# Mutating a nanobody against a TerB family protein

The target was a TerB family tellurite resistance protein from Bacteroidales.

Target sequence: MNVIFNKQEKYAIVSVLIKIMEADGIIDPHEVEFLDRVLVDLNISEQEMEIIQEYDFGQDTAIIRQLSVEKLKIAKQLFTNMAESDGYSDPRELEIINTLGAL

Starting nanobody, numbered sequentially along the chain: QVQLVESGGGLVQPGGSLRLSCAASGFTRFYVYRGWYRQAPGKQRELVARFDSRGITDYADSVKGRFTISGDNAKNTVYLQMNSLKPEDTAVYYCNALKYEGLGGVRLVDYWGQGTQVTVSS

This is the structural model for those sequences.
Amino acid sequence: MNVIFNKQEKYAIVSVLIKIMEADGIIDPHEVEFLDRVLVDLNISEQEMEIIQEYDFGQDTAIIRQLSVEKLKIAKQLFTNMAESDGYSDPRELEIINTLGAL
Amino acid sequence: QVQLVESGGGLVQPGGSLRLSCAASGFTRFYVYRGWYRQAPGKQRELVARFDSRGITDYADSVKGRFTISGDNAKNTVYLQMNSLKPEDTAVYYCNALKYEGLGGVRLVDYWGQGTQVTVSS
Repeated sequence: MNVIFNKQEKYAIVSVLIKIMEADGIIDPHEVEFLDRVLVDLNISEQEMEIIQEYDFGQDTAIIRQLSVEKLKIAKQLFTNMAESDGYSDPRELEIINTLGAL
Repeated sequence: QVQLVESGGGLVQPGGSLRLSCAASGFTRFYVYRGWYRQAPGKQRELVARFDSRGITDYADSVKGRFTISGDNAKNTVYLQMNSLKPEDTAVYYCNALKYEGLGGVRLVDYWGQGTQVTVSS
């Protein structure tokens, strides 16, 4: 099934992935590698990353709340995959995912 | 791509103070370290001060108690407050960032500023 995210949806997803990756203050190479693969798949440029880094969690949440059931399922799987990319889920990463999972 | 621009160097008398600034532009996330190095003529570049992504700081023994590194996330700027300056602090000071880079692969990249001269002389 091909799911096409619009620009703002892509930005919110990537913004949440960055926040999960930075949640404990330790940048894990496996998380960076996972993010890079997502950026390639979503065709996100360096210029777009400058925009994305300015998104706050409230803005991210608002966009994610409006996703279709199919899109939300994919987004939640991406968030979970990021948190588990090093084989360990930090409580701070899980808190972000649980907040978005209540959506 | 990250660009680092230093400012605040100059000539100062022993015992004086200077504050160095390093402004970053571009995508400014995923730093492992941000900091300052220095290089005196004929010597190797050496660490002065750095902090990691959690804010844990590391100082060269020769500057502890005299230099303070800090950051302003809103301005993407790192500062080095240099107090009680000595002639042996004379060097070119370089801003540095070690960060993850890559679209399609993970790599660690050092970014360097152009350097700013600090001269401590009577």

All structures and binding effects described here were predicted by computation, not measured.

## 1. V106A

Owing to V106A in the binder's CDR3, the predicted complex weakened. Valine had rested against target V32 and E33, but the alanine mutant could not be placed reliably, leaving the cause uncertain. The starting design remained the current lead.

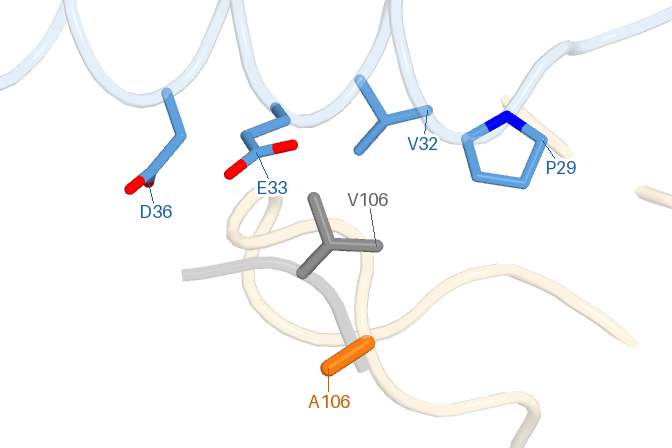
V106A near target P29, V32, E33 and D36, with the old side chain gray, the new one orange and target residues blue. The close-ups each come from a single predicted structure, whose polar contacts are dashed; a bond that most other predictions lack is treated as absent in the text.

## 2. S53E

With S53E in CDR2, the binder's predicted affinity rose sharply. Serine had hydrogen-bonded to the backbone of target G25, which glutamate only grazed. Binder F27 and L103 also lost contact with target I18 and L39, respectively, so the contacts did not explain the gain. This mutant became the current lead.

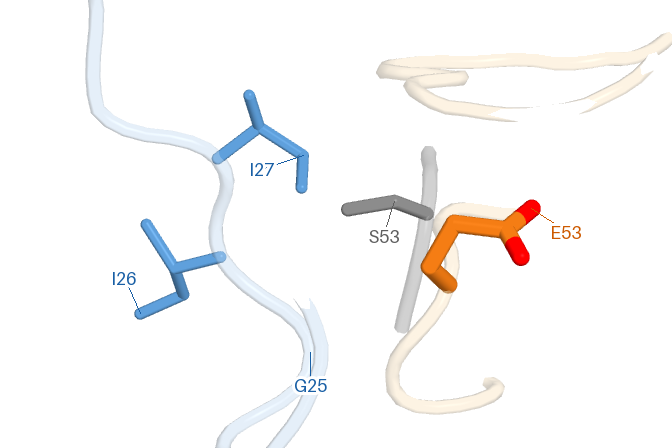
S53E beside target G25, I26 and I27.

## 3. G102K

G102K in CDR3 left the binder's modeled hold looser than the current lead's. Glycine had brushed target D36. Lysine instead formed a salt bridge with target E22 and a backbone hydrogen bond to target Q53, in a different binding pose. Those bonds apparently did not compensate for the original arrangement, and the mutation was dropped.

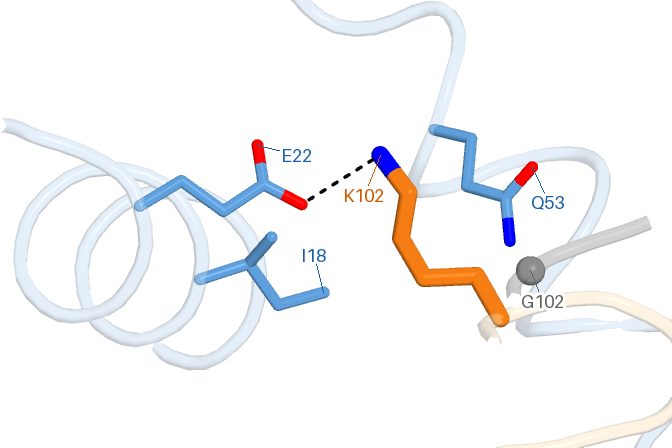
G102K with target I18, E22 and Q53, the old binder overlaid on the new pose.

## 4. F30Y

In predicted binding, the CDR1 mutant F30Y was severely impaired. Phenylalanine had nestled among target I18, M21, I27 and L35. Tyrosine kept M21 and L35 and reached V32, but lost both isoleucines. Its hydroxyl probably suited this nonpolar patch poorly, and the current lead stood.

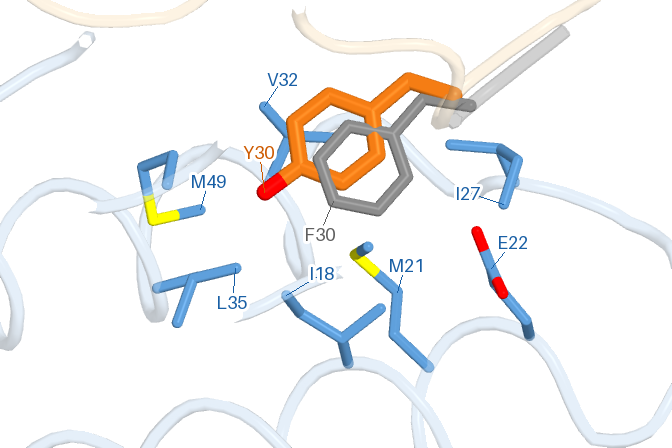
F30Y among target I18, M21, E22, I27, V32, L35 and M49.

## 5. R29S

Relative to the current lead, R29S in CDR1 was predicted to strongly disfavor complex formation. Arginine had formed a salt bridge with target E22 and a hydrogen bond to the backbone of target Q53. The discarded mutant had no dependable pose, plausibly because serine lacks both the charge and the reach.

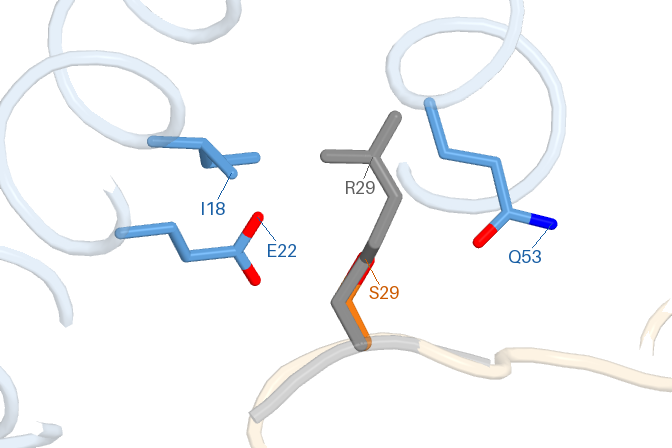
R29S near target I18, E22 and Q53.

## 6. R54M

Modeling suggested that R54M in CDR2 greatly loosened binding. Arginine had lain against target I26, while the mutant's placement was uncertain. Methionine can also pack on isoleucine, so arginine's charge may have mattered on this acidic target, although it had made no salt bridge. Arginine stayed.

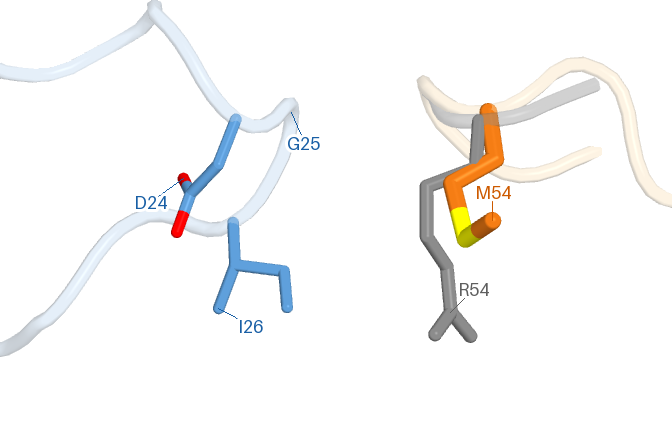
R54M near target D24, G25 and I26, the mutant overlaid on the earlier design's pose.

## 7. V106W

Owing to V106W, the modeled complex weakened. Tryptophan kept valine's contact with target V32 but not E33. Binder L103 and G104 gained contacts, while binder Y100 lost target P29. The bulky ring may have shifted CDR3 unfavorably, and it was not kept.

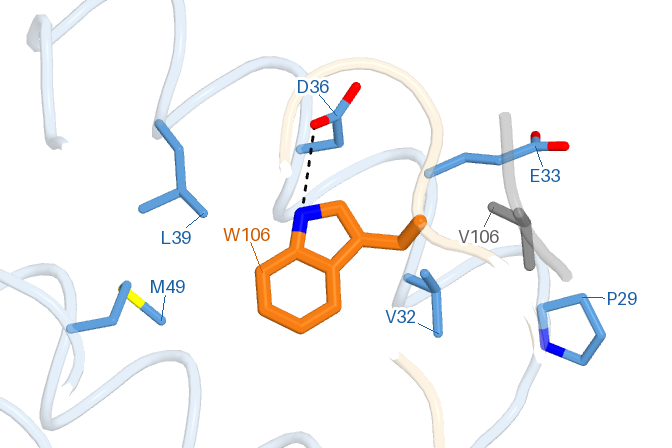
V106W with target P29, V32, E33, D36, L39 and M49.

## 8. F30V

When the binder carried F30V, its expected affinity fell steeply. No convincing complex emerged to replace phenylalanine's packing on target I18, M21, I27 and L35. Valine is nonpolar, but was perhaps too short to reach into that patch. The current lead was unchanged.

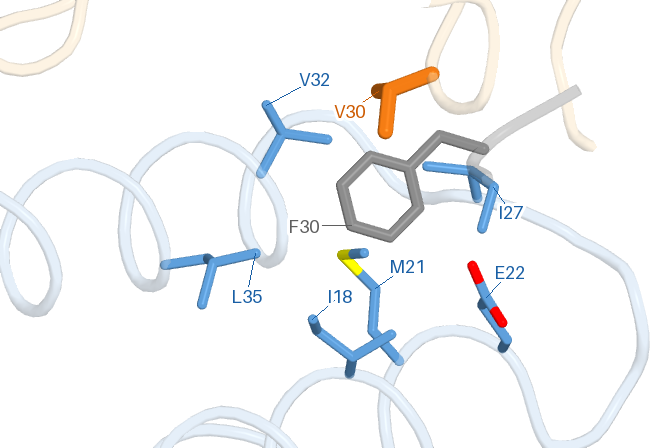
F30V among target I18, M21, E22, I27, V32 and L35.

## 9. F30L

F30L left the predicted hold on the target tighter than the current lead's. Leucine retained target M21, gave up I18, I27 and L35, and gained packing and a backbone hydrogen bond with target E22. Binder F27 and L103 recovered target I18 and L39, though binder Y100 lost target P29.

Longer than valine and more flexible than phenylalanine, leucine may have let CDR1 settle better. This mutant, also carrying S53E, became the current lead.

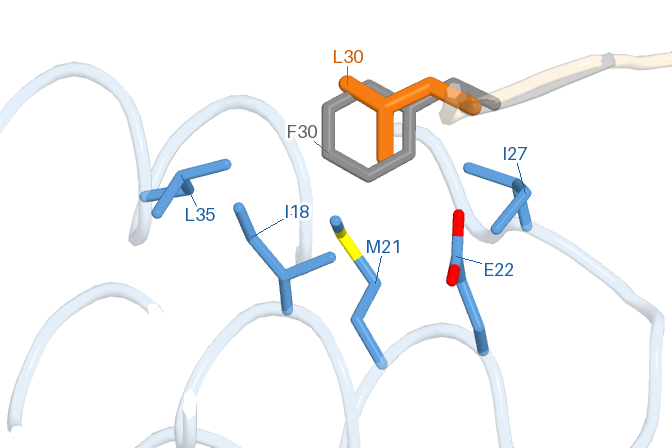
F30L among target I18, M21, E22, I27 and L35.

## 10. Y31F

Binding was computed to be impaired in the CDR1 mutant Y31F. Either ring only skimmed target I27. Binder V106 gained contact with target D36, while binder L30 stopped packing on target E22. Removing the hydroxyl may therefore have acted indirectly. Tyrosine was retained.

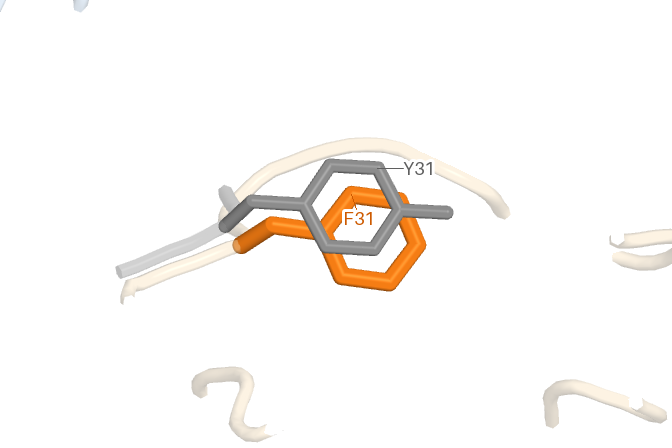
Y31F, with no target residue close enough to be drawn.

## 11. T28S

Against the current lead, T28S in CDR1 appeared to disfavor the predicted complex heavily. Threonine had hydrogen-bonded to target Q53 through both backbone and side chain, whereas the mutant found no trustworthy pose and was set aside. Serine keeps the hydroxyl, so threonine's methyl group may have helped orient those bonds.

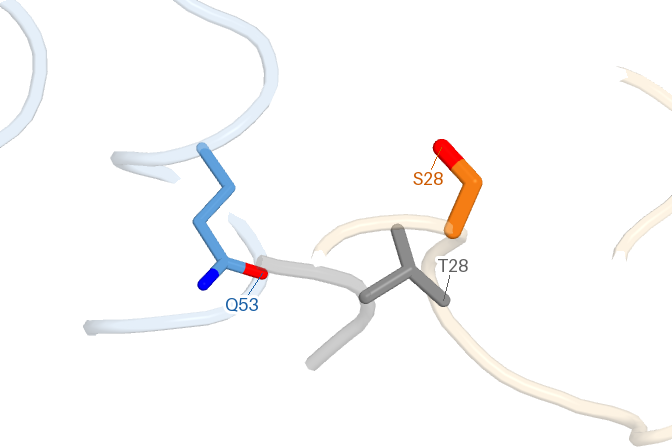
T28S beside target Q53.

## 12. V106A

The modeled complex suggested that V106A, now alongside S53E and F30L, greatly tightened binding. Alanine preserved valine's contacts with target V32 and E33, added P29, and made a backbone hydrogen bond to E33. Its smaller size probably allowed a closer approach. Since the same mutation had hurt the starting design, its benefit seemed to depend on one or both intervening changes. This mutant became the current lead.

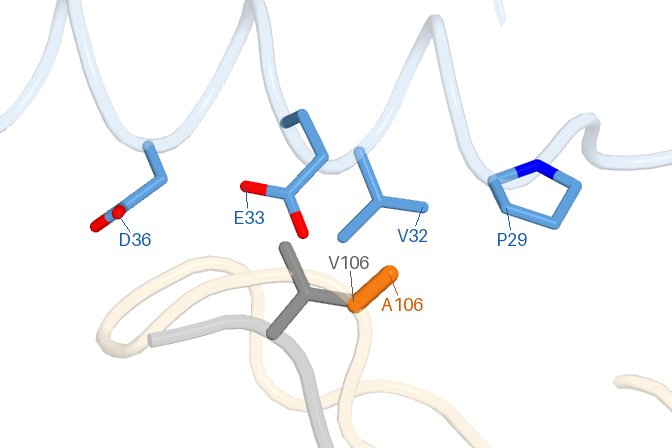
V106A near target P29, V32, E33 and D36.

## 13. Y31F

Owing to Y31F, the current lead's predicted complex again weakened. Phenylalanine made only marginal contact with target I27, as tyrosine had, so the contacts offered no explanation. The mutation was not carried forward.

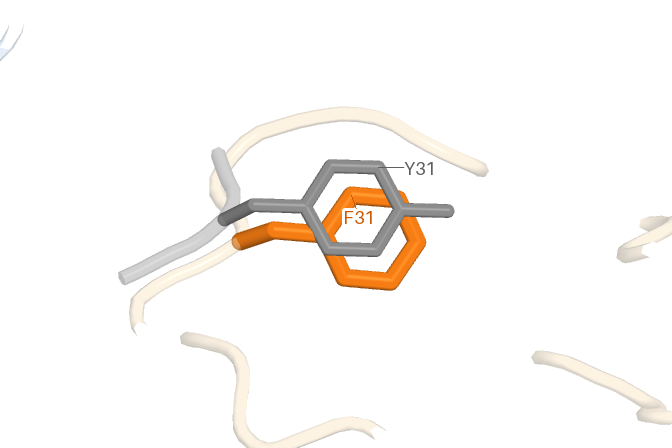
Y31F, with no target residue near enough to appear.

## 14. Y100V

With Y100V in CDR3, expected affinity dropped substantially. Tyrosine had covered target I27 and V32, and the mutant could not be positioned with confidence. Valine likely could not span these nonpolar residues as the ring had. Tyrosine stayed.

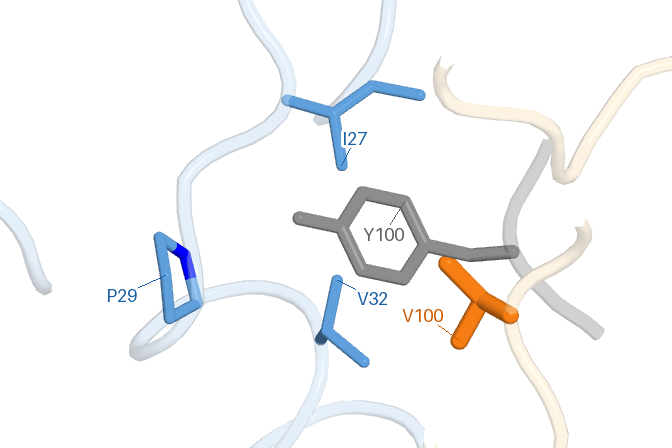
Y100V near target I27, P29 and V32.

## 15. L30T

L30T left the computed hold far looser than the current lead's. Leucine had packed on target M21, E22 and I27, with a backbone hydrogen bond to E22. Threonine, short and branched like valine but also polar, gave no reliable pose and probably filled the site poorly. Leucine was kept.

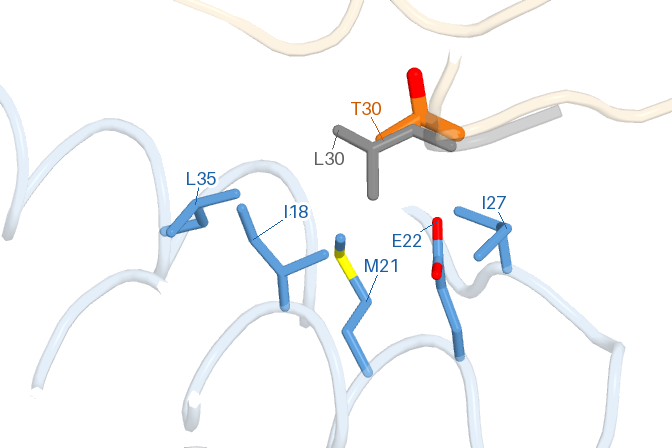
L30T among target I18, M21, E22, I27 and L35.

## 16. G102W

Predicted binding was badly impaired in the G102W mutant, which was discarded. Glycine had sat lightly against target V32, L35, D36 and L39. Tryptophan packed on target L39 and M49, but binder R29 lost packing on target I18 and Q53, and binder L103 lost target L39. As with lysine, there seemed to be no room for a large side chain without disturbing the interface.

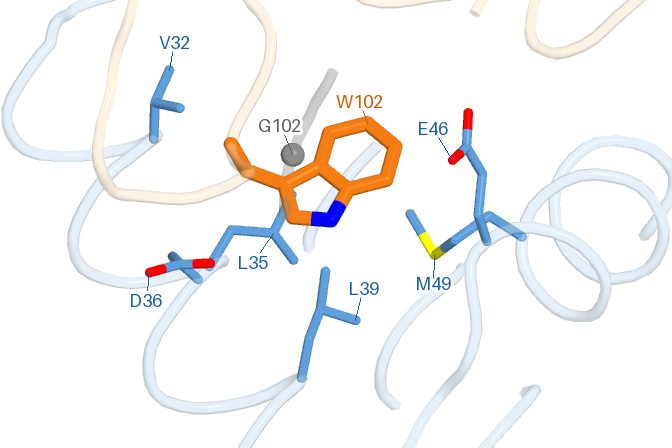
G102W among target V32, L35, D36, L39, E46 and M49.

## What the target wanted from a binder

The best design was mutant 12, combining F30L, S53E and V106A. It had a confidently modeled interface and far better predicted binding than the start.

Final sequence: QVQLVESGGGLVQPGGSLRLSCAASGFTRLYVYRGWYRQAPGKQRELVARFDERGITDYADSVKGRFTISGDNAKNTVYLQMNSLKPEDTAVYYCNALKYEGLGGARLVDYWGQGTQVTVSS

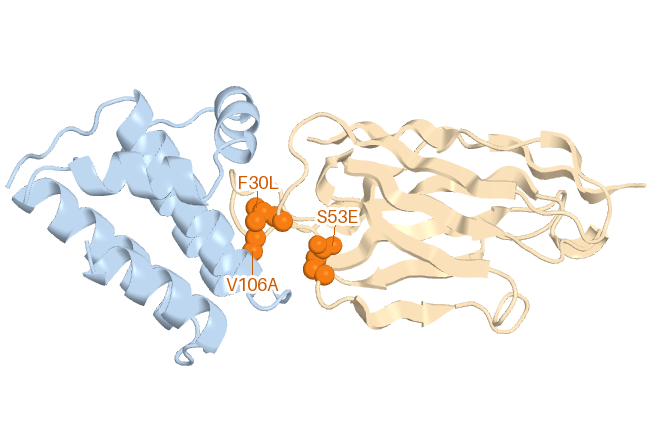
The final complex, with the target pale blue, the binder pale orange and side chains differing from the start as orange spheres.

In CDR1, the predictions favored T28 for hydrogen bonding to target Q53, a long, positive R29 for target E22, and nonpolar L30 against target M21 and I27. Binder F27, never mutated, covered target I18, M49 and Q53. In CDR2, they favored E53 and R54 along target G25 and I26, for reasons the contacts left unclear.

In CDR3, they favored aromatic Y100 over target I27 and V32, glycine at 102 and, with the other two mutations present, a small A106 against target P29, V32 and E33. Binder L103 lay against target L39, S45 and E46, while the backbone at binder G104 and G105 bonded to target D36.

The predictions disfavored shortening binder residues 28, 29 or 100, short or hydroxyl-bearing side chains at 30, phenylalanine at 31, methionine at 54, and bulk at 102 or 106.